Mutating a minibinder against a DUF402 protein

The target is a DUF402 domain-containing protein from Actinomycetes.

Target sequence: MTFWIPGTEILWCYGDPGSDWVTPMRVVRDDPEALVAWLPMGTPVRKLVRGDGQELRAVMAERFTAPRRQVLGTWTGSSVLRIYRPGEGWSSWAFFDGVSGQFEGWYLNVEEPHRRGPRETRSRDQVVDLWVEPTGEIVRKDVDELELAVAQGRYTQQQADELMITLAAAERAVLAGGSPFDQGWEAFAPDPSWPTPTLP

Starting binder sequence: MIEEKPDYLLVIYRVPAELLDSTNLNLLVSEAKKIARELGDYYVPPPFDSGNMELEPDPDDPDYYYLSVKFERRRR

Computed backbone of the complex, before any changes:
């Protein structure tokens, strides 16, 4: 497996080509233990909206059934380190205020194992996630959306049950306090010479 | 303007249309997060999800927009 050197620009993608969320990111570290990449505020991104142009949650009765299309957007509000450790069922995202750089907390995104291309890493986002406050308080996110996803045919009940097992494992990893939470990433600052990543 | 609802906080800014750029919007979002933290009863998750931030024209003056930033109330 070939590793990217720090400063390499990659695409971090969720979904299938042509119908994916695409964020260009700057590699901070890439080795057998983890891929760490930086997404600064202001980065152009490709995101999904409803076919009518509204955001995906605008009509919850169609949340998982409505046609979707890709649009150009801008990553706003925060800058993010995304950290993927091979073999985990999630990635861990350290959030920083986009203006002040203040650490805001961790987001654990439940997702499929990553598949790599020459300048991309690709996964599939799942419905459930964790938010972890800087104080350590853990919040399970979007569990009610998982029930809706089953009702709308996105998942079978068995798939939903497996996702809850993964979510519980992510929660145990946070409570255990190991990598990546004990590596000082909350103090991260990007190399000031790194330009904002761009979409091809 | 700050509106505390039973389940969420809404922070609203009235912004001249000529000042709508990503830099100014990000400054306002950063301020809204600071307000939510100071009040202490709200989660301040990252607003990477478009459901937490809305930008709508002022119906009374097309030279202005309203930026609304939403924060969910903590569970207790």
């Amino acid at each position: 497996m070939t590793f990217w050197i720090p400063g390499t620009e990659i695409l971090w993608c969720y979904g299938d080509p042509g119908s994916d969320w695409v964020t260009p990111m700057r590699v901070v570290r890439d080795d057998p233990e983890a891929l760490v990449a930086w997404l600064p505020m202001g980065t152009p991104v490709r995101k999904l909206v409803r076919g009518d142009g509204q955001e995906l949650r605008a009509v919850m009765a169609e949340r998982f059934t409505a046609p979707r299309r890709q649009v150009l957007g801008t990553w706003t509000g925060s800058s993010v380190l995304r950290i993927y450790r091979p073999g985990e069922g999630w990635s861990s995202w350290a959030f920083f205020d986009g203006v002040s750089g203040q650490f805001e907390g961790w987001y654990l995104n439940v997702e499929e194992p990553h598949r790599r291309g020459p300048r991309e890493t690709r996964s599939r986002d799942q419905v459930v996630d964790l938010w972890v406050e800087p104080t350590g308080e853990i919040v399970r996110k979007d569990v009610d959306e998982l029930e809706l996803a089953v009702a709308q045919g996105r998942y079978t009940q068995q798939q939903a049950d497996e996702l809850m097992i993964t979510l519980a494992a992510a929660e145990r990893a946070v409570l255990a306090g190991g990598s990546p939470f004990d590596q000082g990433w909350e103090a991260f600052a990007p190399d000031p010479s790194w330009p904002t990543p761009t979409l091809p | 303007m700050i509106e505390e609802k039973p389940d969420y906080l809404l922070v609203i800014y009235r912004v001249p249309a000529e000042l709508l750029d990503s830099t100014n919007l990000n400054l306002l979002v950063s301020e809204a997060k600071k307000i939510a933290r100071e009040l202490g009863d709200y989660y301040v998750p990252p607003p990477f999800d478009s459901g937490n931030m809305e930008l709508e024209p002022d119906p009374d003056d097309p030279d202005y927009y309203y930026l609304s930033v939403k924060f969910e109330r903590r569970r207790r």

All structures and effects on binding described here are computed predictions, not measurements.

1. Problem: The starting binder is the first reference, the design to beat. Its V69, on strand 4, makes no lasting target contact. Is predicted binding better after V69L, or not? Solution: Not better; it is about unchanged, so V69 stays. Leucine also lacks a lasting contact, which probably explains the tie. Elsewhere, binder S50 loses its hydrogen bond to target E55.

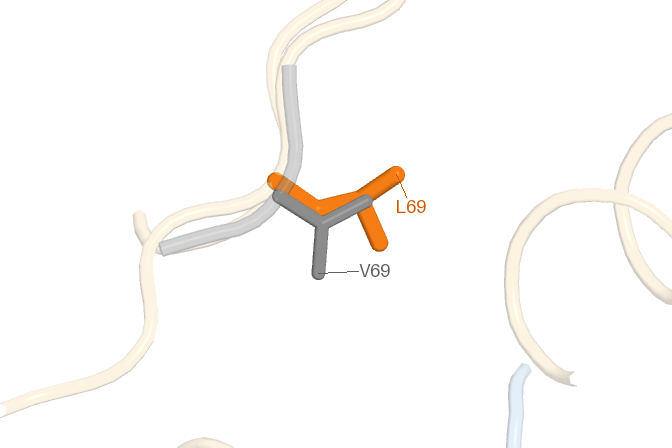
V69L, with the old side chain gray and the new one orange; target residues, blue in close-ups, are too distant to appear here. The close-ups each come from a single predicted structure, whose polar contacts are dashed; only those that persist from model to model count as bonds in the text.

2. Problem: Binder V29, on helix 1, grazes target G77, while binder loop residue S50 packs against and hydrogen-bonds to target E55. Should V29A with S50E be considered a gain-of-binding mutant? Solution: No, it is predicted to lose binding and is dropped. It cannot be placed reliably on the target. Glutamate may be repelled by target E55, but the smaller side chain at binder position 29 could also contribute.

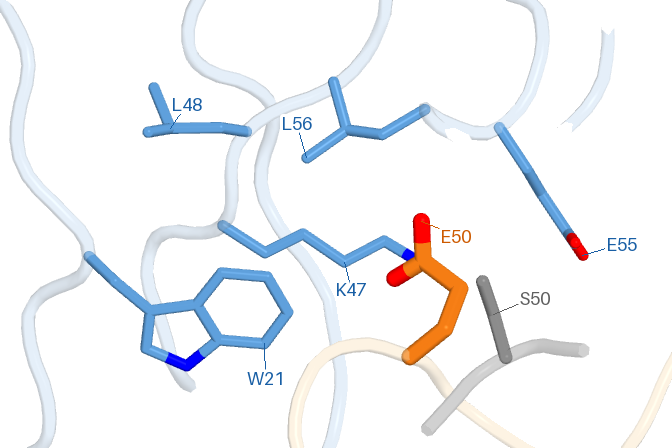
S50E beside target W21, K47, L48, E55 and L56.

3. Problem: On binder helix 1, S30 hydrogen-bonds to target D97 and touches V99. Binder K33 forms salt bridges with target D97 and E104 and hydrogen-bonds to S78 and the G77 backbone. Would S30V with K33N likely compromise the hold on the target? Solution: Yes, the predicted hold is far weaker, and the reference stands. No dependable bound arrangement emerges. Valine has no hydroxyl and asparagine lacks lysine's reach and charge, so either may suit this acidic patch poorly.

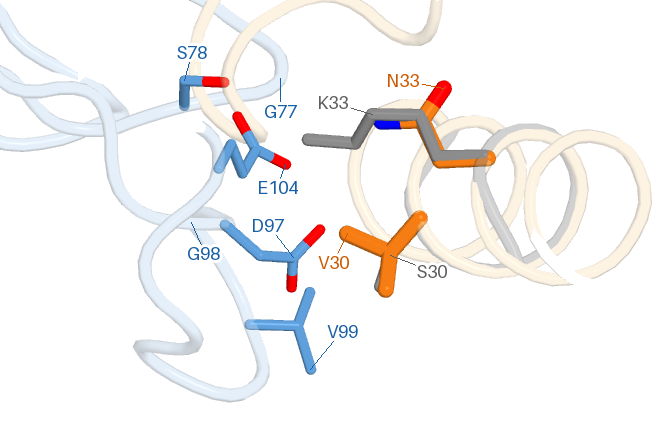
S30V and K33N, overlaid on the earlier pose, near target G77, S78, D97, V99 and E104.

4. Problem: Binder loop residue P45 rests on target W131. Before P45Y goes on the order sheet, is it expected to hurt binding? Solution: No, it is predicted to help, and this mutant becomes the reference. Tyrosine keeps the contact with target W131 and also reaches K141. Its broad ring probably covers the tryptophan and the lysine's hydrocarbon stem better than proline can.

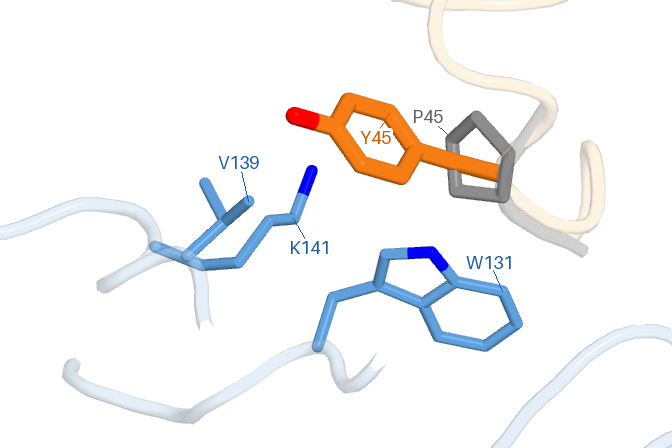
P45Y with target W131, V139 and K141.

5. Problem: In the same binder loop, P46 lies against target F95 and W131, and F48 against target W75, F95 and Y107. Is binding better after P46S with F48H, or not? Solution: Not; predicted binding is worse, and neither is kept. Serine touches target G77 and hydrogen-bonds through its backbone to S78, while histidine retains only W75. Binder Y45 and E72 gain polar contacts with target K141, which apparently fail to repay the lost aromatic packing.

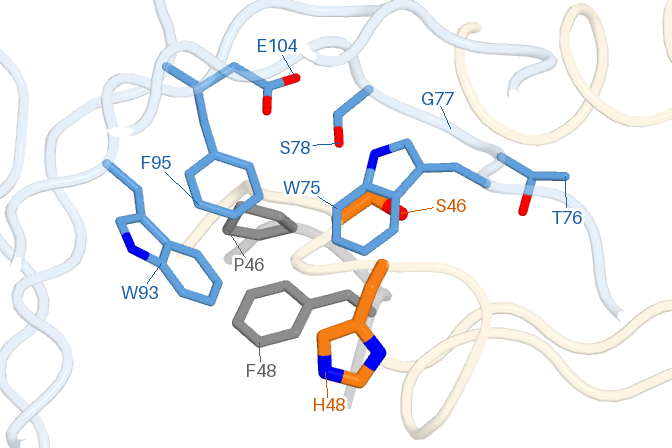
P46S and F48H among target W75, G77, S78, W93 and F95.

6. Problem: On binder helix 1, N26 touches target M41 and hydrogen-bonds to the G77 backbone, while binder L27 touches target V99. Should N26S with L27E be considered a gain-of-binding mutant? Solution: Yes, it gains predicted binding and becomes the reference. The new residues keep those contacts. Binder M53 now meets target T76, and binder K33 loses its hydrogen bond to target S78. The contacts do not clearly explain the gain, and neither mutation can take sole credit.

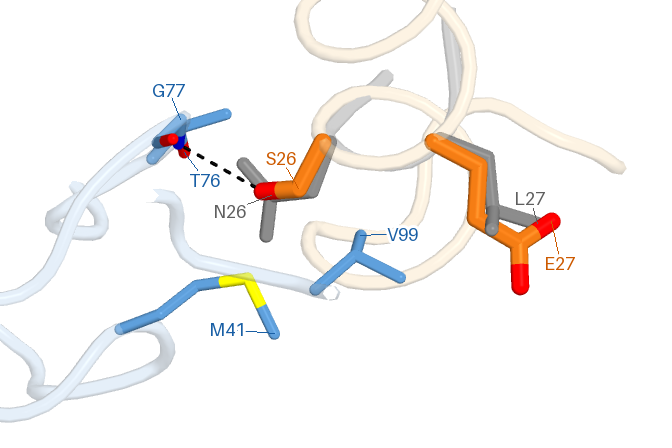
N26S and L27E with target M41, T76, G77 and V99.

7. Problem: Binder R74, in the C-terminal tail, forms salt bridges with target E133 and E137. Would R74Y likely compromise the binder's hold? Solution: Yes, the modelled hold weakens, so R74 stays. Tyrosine finds no lasting partner, although binder K33 regains its bond to target S78. The likely cost is the loss of a positive charge facing the glutamates.

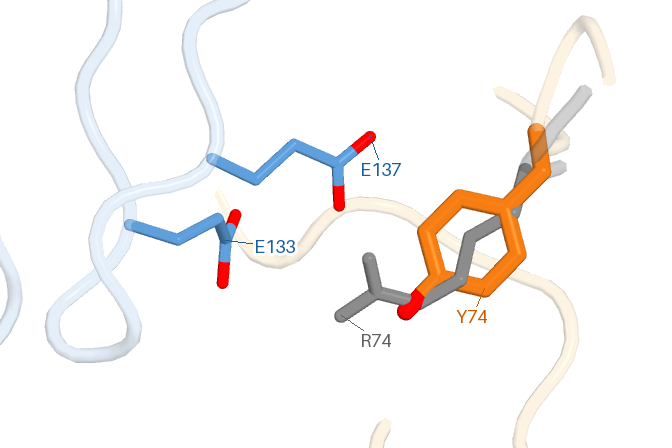
R74Y opposite target E133 and E137.

8. Problem: Binder loop residue Y42 has no persistent target contact, whereas F48 sits among target W75, W93, F95 and Y107. Before Y42E with F48H is ordered, is it expected to hurt binding? Solution: Yes, predicted binding suffers, and the pair is dropped. The binder shifts, with histidine hydrogen-bonding to target R57, K141 and D142. Binder R37, Y43 and Y45 lose contacts with target E104, V139 and W131, respectively. The new polar bonds seem a poor trade for aromatic packing, though Y42E may share the blame.

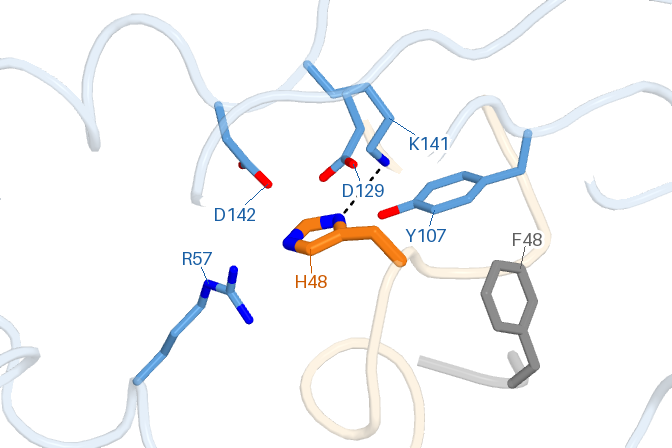
F48H, with the old binder overlaid on the new pose, near target R57, Y107, K141 and D142.

9. Problem: Binder P46 still touches target F95 and W131, and binder F48 touches target W75, W93, F95 and Y107. Is binding better after P46V with F48Y, or not? Solution: Better, yes, by prediction, and this mutant becomes the reference. Valine only brushes target S78, but tyrosine lies against K47, T74, W75 and T76 and hydrogen-bonds to the T74 backbone. Binder Y43, Y45 and D49 gain packing against target E133, Y107 and W21, respectively, while D49 loses its salt bridge to target R57. The loop seems to settle into a better fit, to which either mutation may contribute.

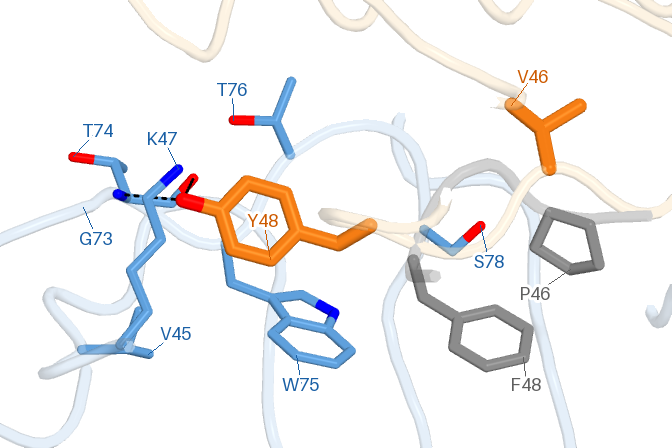
P46V and F48Y with target K47, T74, W75, T76 and S78.

10. Problem: Binder Y48 now contacts target K47 and the stretch from T74 to T76. Should Y48H be considered a gain-of-binding mutation? Solution: No, it loses a great deal of predicted binding, and Y48 stays. Histidine lies against target W93 and Y107 instead, and the binder shifts, breaking contacts from its S22 to target T74 and from its Y43 to target E133 and E137. The smaller, more polar ring probably cannot anchor the loop as tyrosine does.

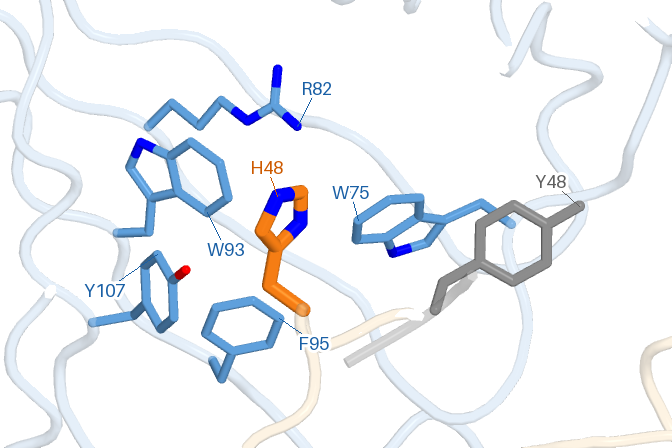
Y48H, with the old binder overlaid on the new pose, near target W75, W93, F95 and Y107.

11. Problem: Binder Y48 hydrogen-bonds to the target T74 backbone, and binder E72, on strand 4, forms a salt bridge with target K141. Would Y48F with E72P likely compromise the hold? Solution: Yes, the computed hold loosens, and the reference stands. Phenylalanine packs against target W21, V45, K47, T74 and W75 without the hydrogen bond. Proline loses the salt bridge and may also strain the strand, so either mutation could be responsible.

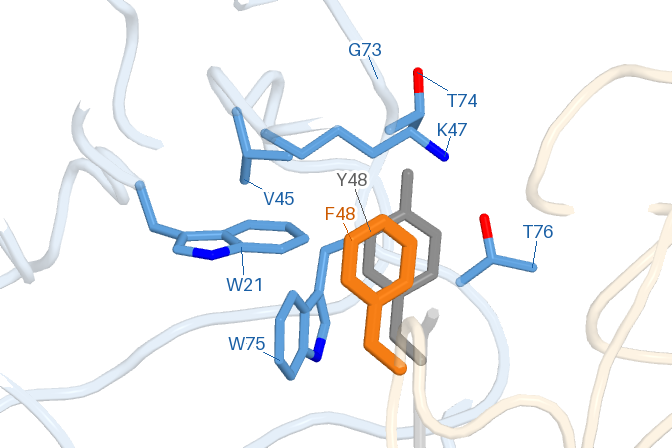
Y48F among target W21, V45, K47, T74 and W75.

12. Problem: Binder S22, on helix 1, leans against target T74. Before S22A goes on the order sheet, is it expected to hurt binding? Solution: No, it helps in the prediction, and the mutant becomes the reference. Alanine touches the same threonine, so the contacts do not explain the gain. It may stabilize the helix or better suit the threonine's methyl group.

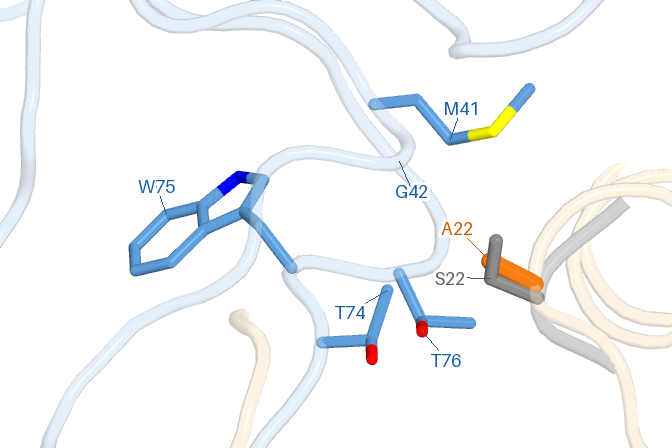
S22A near target M41, G42, T74, W75 and T76.

13. Problem: Binder Y45 packs against target Y107, W131 and K141, and binder R74 pairs with target E133 and E137. Is binding better after Y45R with R74S, or not? Solution: Not; predicted binding is far worse, and neither is kept. The new arginine retains only target K141, a like charge, and serine merely skims target V139. Lost aromatic packing and lost salt bridges probably both contribute.

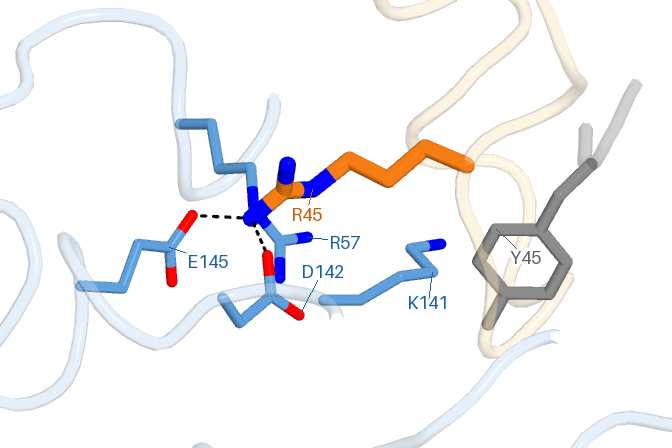
Y45R, with the old binder overlaid on the new pose, near target R57, K141, D142 and E145.

14. Problem: Binder M53, on strand 3, rests against target T76. Should M53T be considered a gain-of-binding mutation? Solution: No, predicted binding falls sharply, so M53 stays. Threonine makes no lasting target contact, and the binder moves: its Y48 meets target Y107, while its Y43 leaves target E133 and E137. Methionine's long, flexible side chain may brace the binder in a way that short, branched threonine cannot.

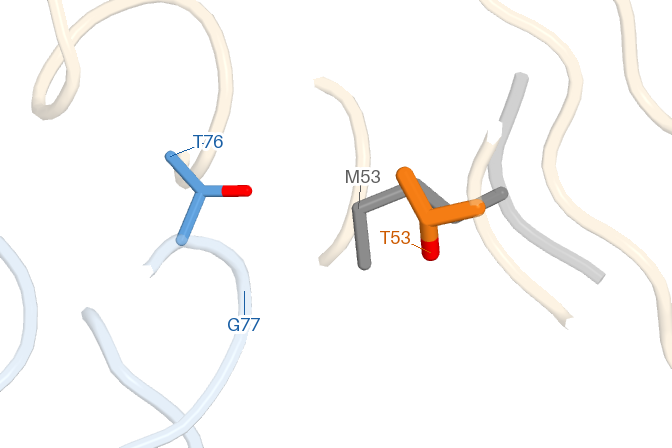
M53T beside target T76 and G77.

15. Problem: Binder K33 bridges target D97 and E104 and hydrogen-bonds to S78 and the G77 backbone. Would K33N alone likely compromise the hold? Solution: Yes, the predicted hold is far weaker, and K33 stays. Asparagine manages only a hydrogen bond to target E104. The loop contacts also change, with binder Y45 leaving target Y107, binder Y48 leaving target T74, and binder D49 nearing the like-charged target D125. Lysine's length and charge probably help to seat the whole interface, which also fits mutant 3.

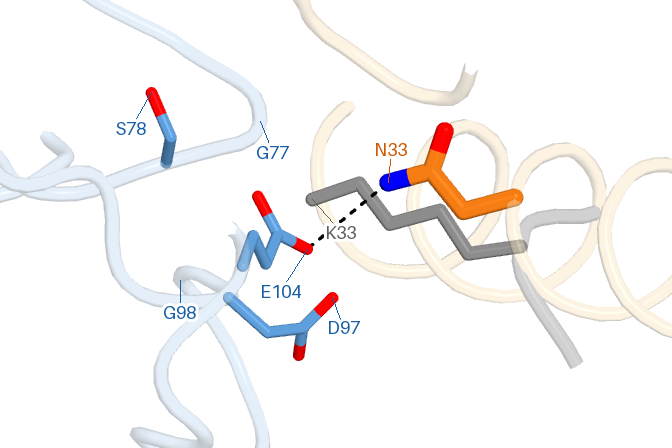
K33N with target G77, S78, D97, G98 and E104.

The best design overall is mutant 12, which carries S22A, N26S, L27E, P45Y, P46V and F48Y. Its interface is modelled with confidence, and it is predicted to bind far better than the starting binder.

Final binder sequence: MIEEKPDYLLVIYRVPAELLDATNLSELVSEAKKIARELGDYYVYVPYDSGNMELEPDPDDPDYYYLSVKFERRRR

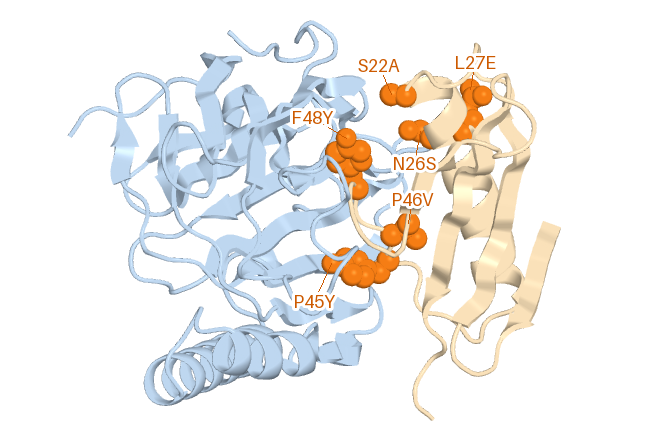
The final complex, with the target pale blue, the binder pale orange and the side chains that differ from the start as orange spheres.

For this target, the predictions favor long, positive side chains opposite its acidic patches: binder K33 at target D97 and E104, and binder R74 at target E133 and E137. They favor large aromatic rings in the binder loop, with Y45 against target Y107, W131 and K141, and Y48 against target W75 and hydrogen-bonded to the T74 backbone.

They also favor a long nonpolar side chain, binder M53, at target T76 and a small one, binder A22, at target T74. Binder S26, E27 and V46 belong to improved mutants, but their separate contributions are unknown, as are those of the polar contacts made by binder S30 and E72. The predictions argue against removing the charge at binder position 33 or 74, shortening position 53, or placing histidine at position 48.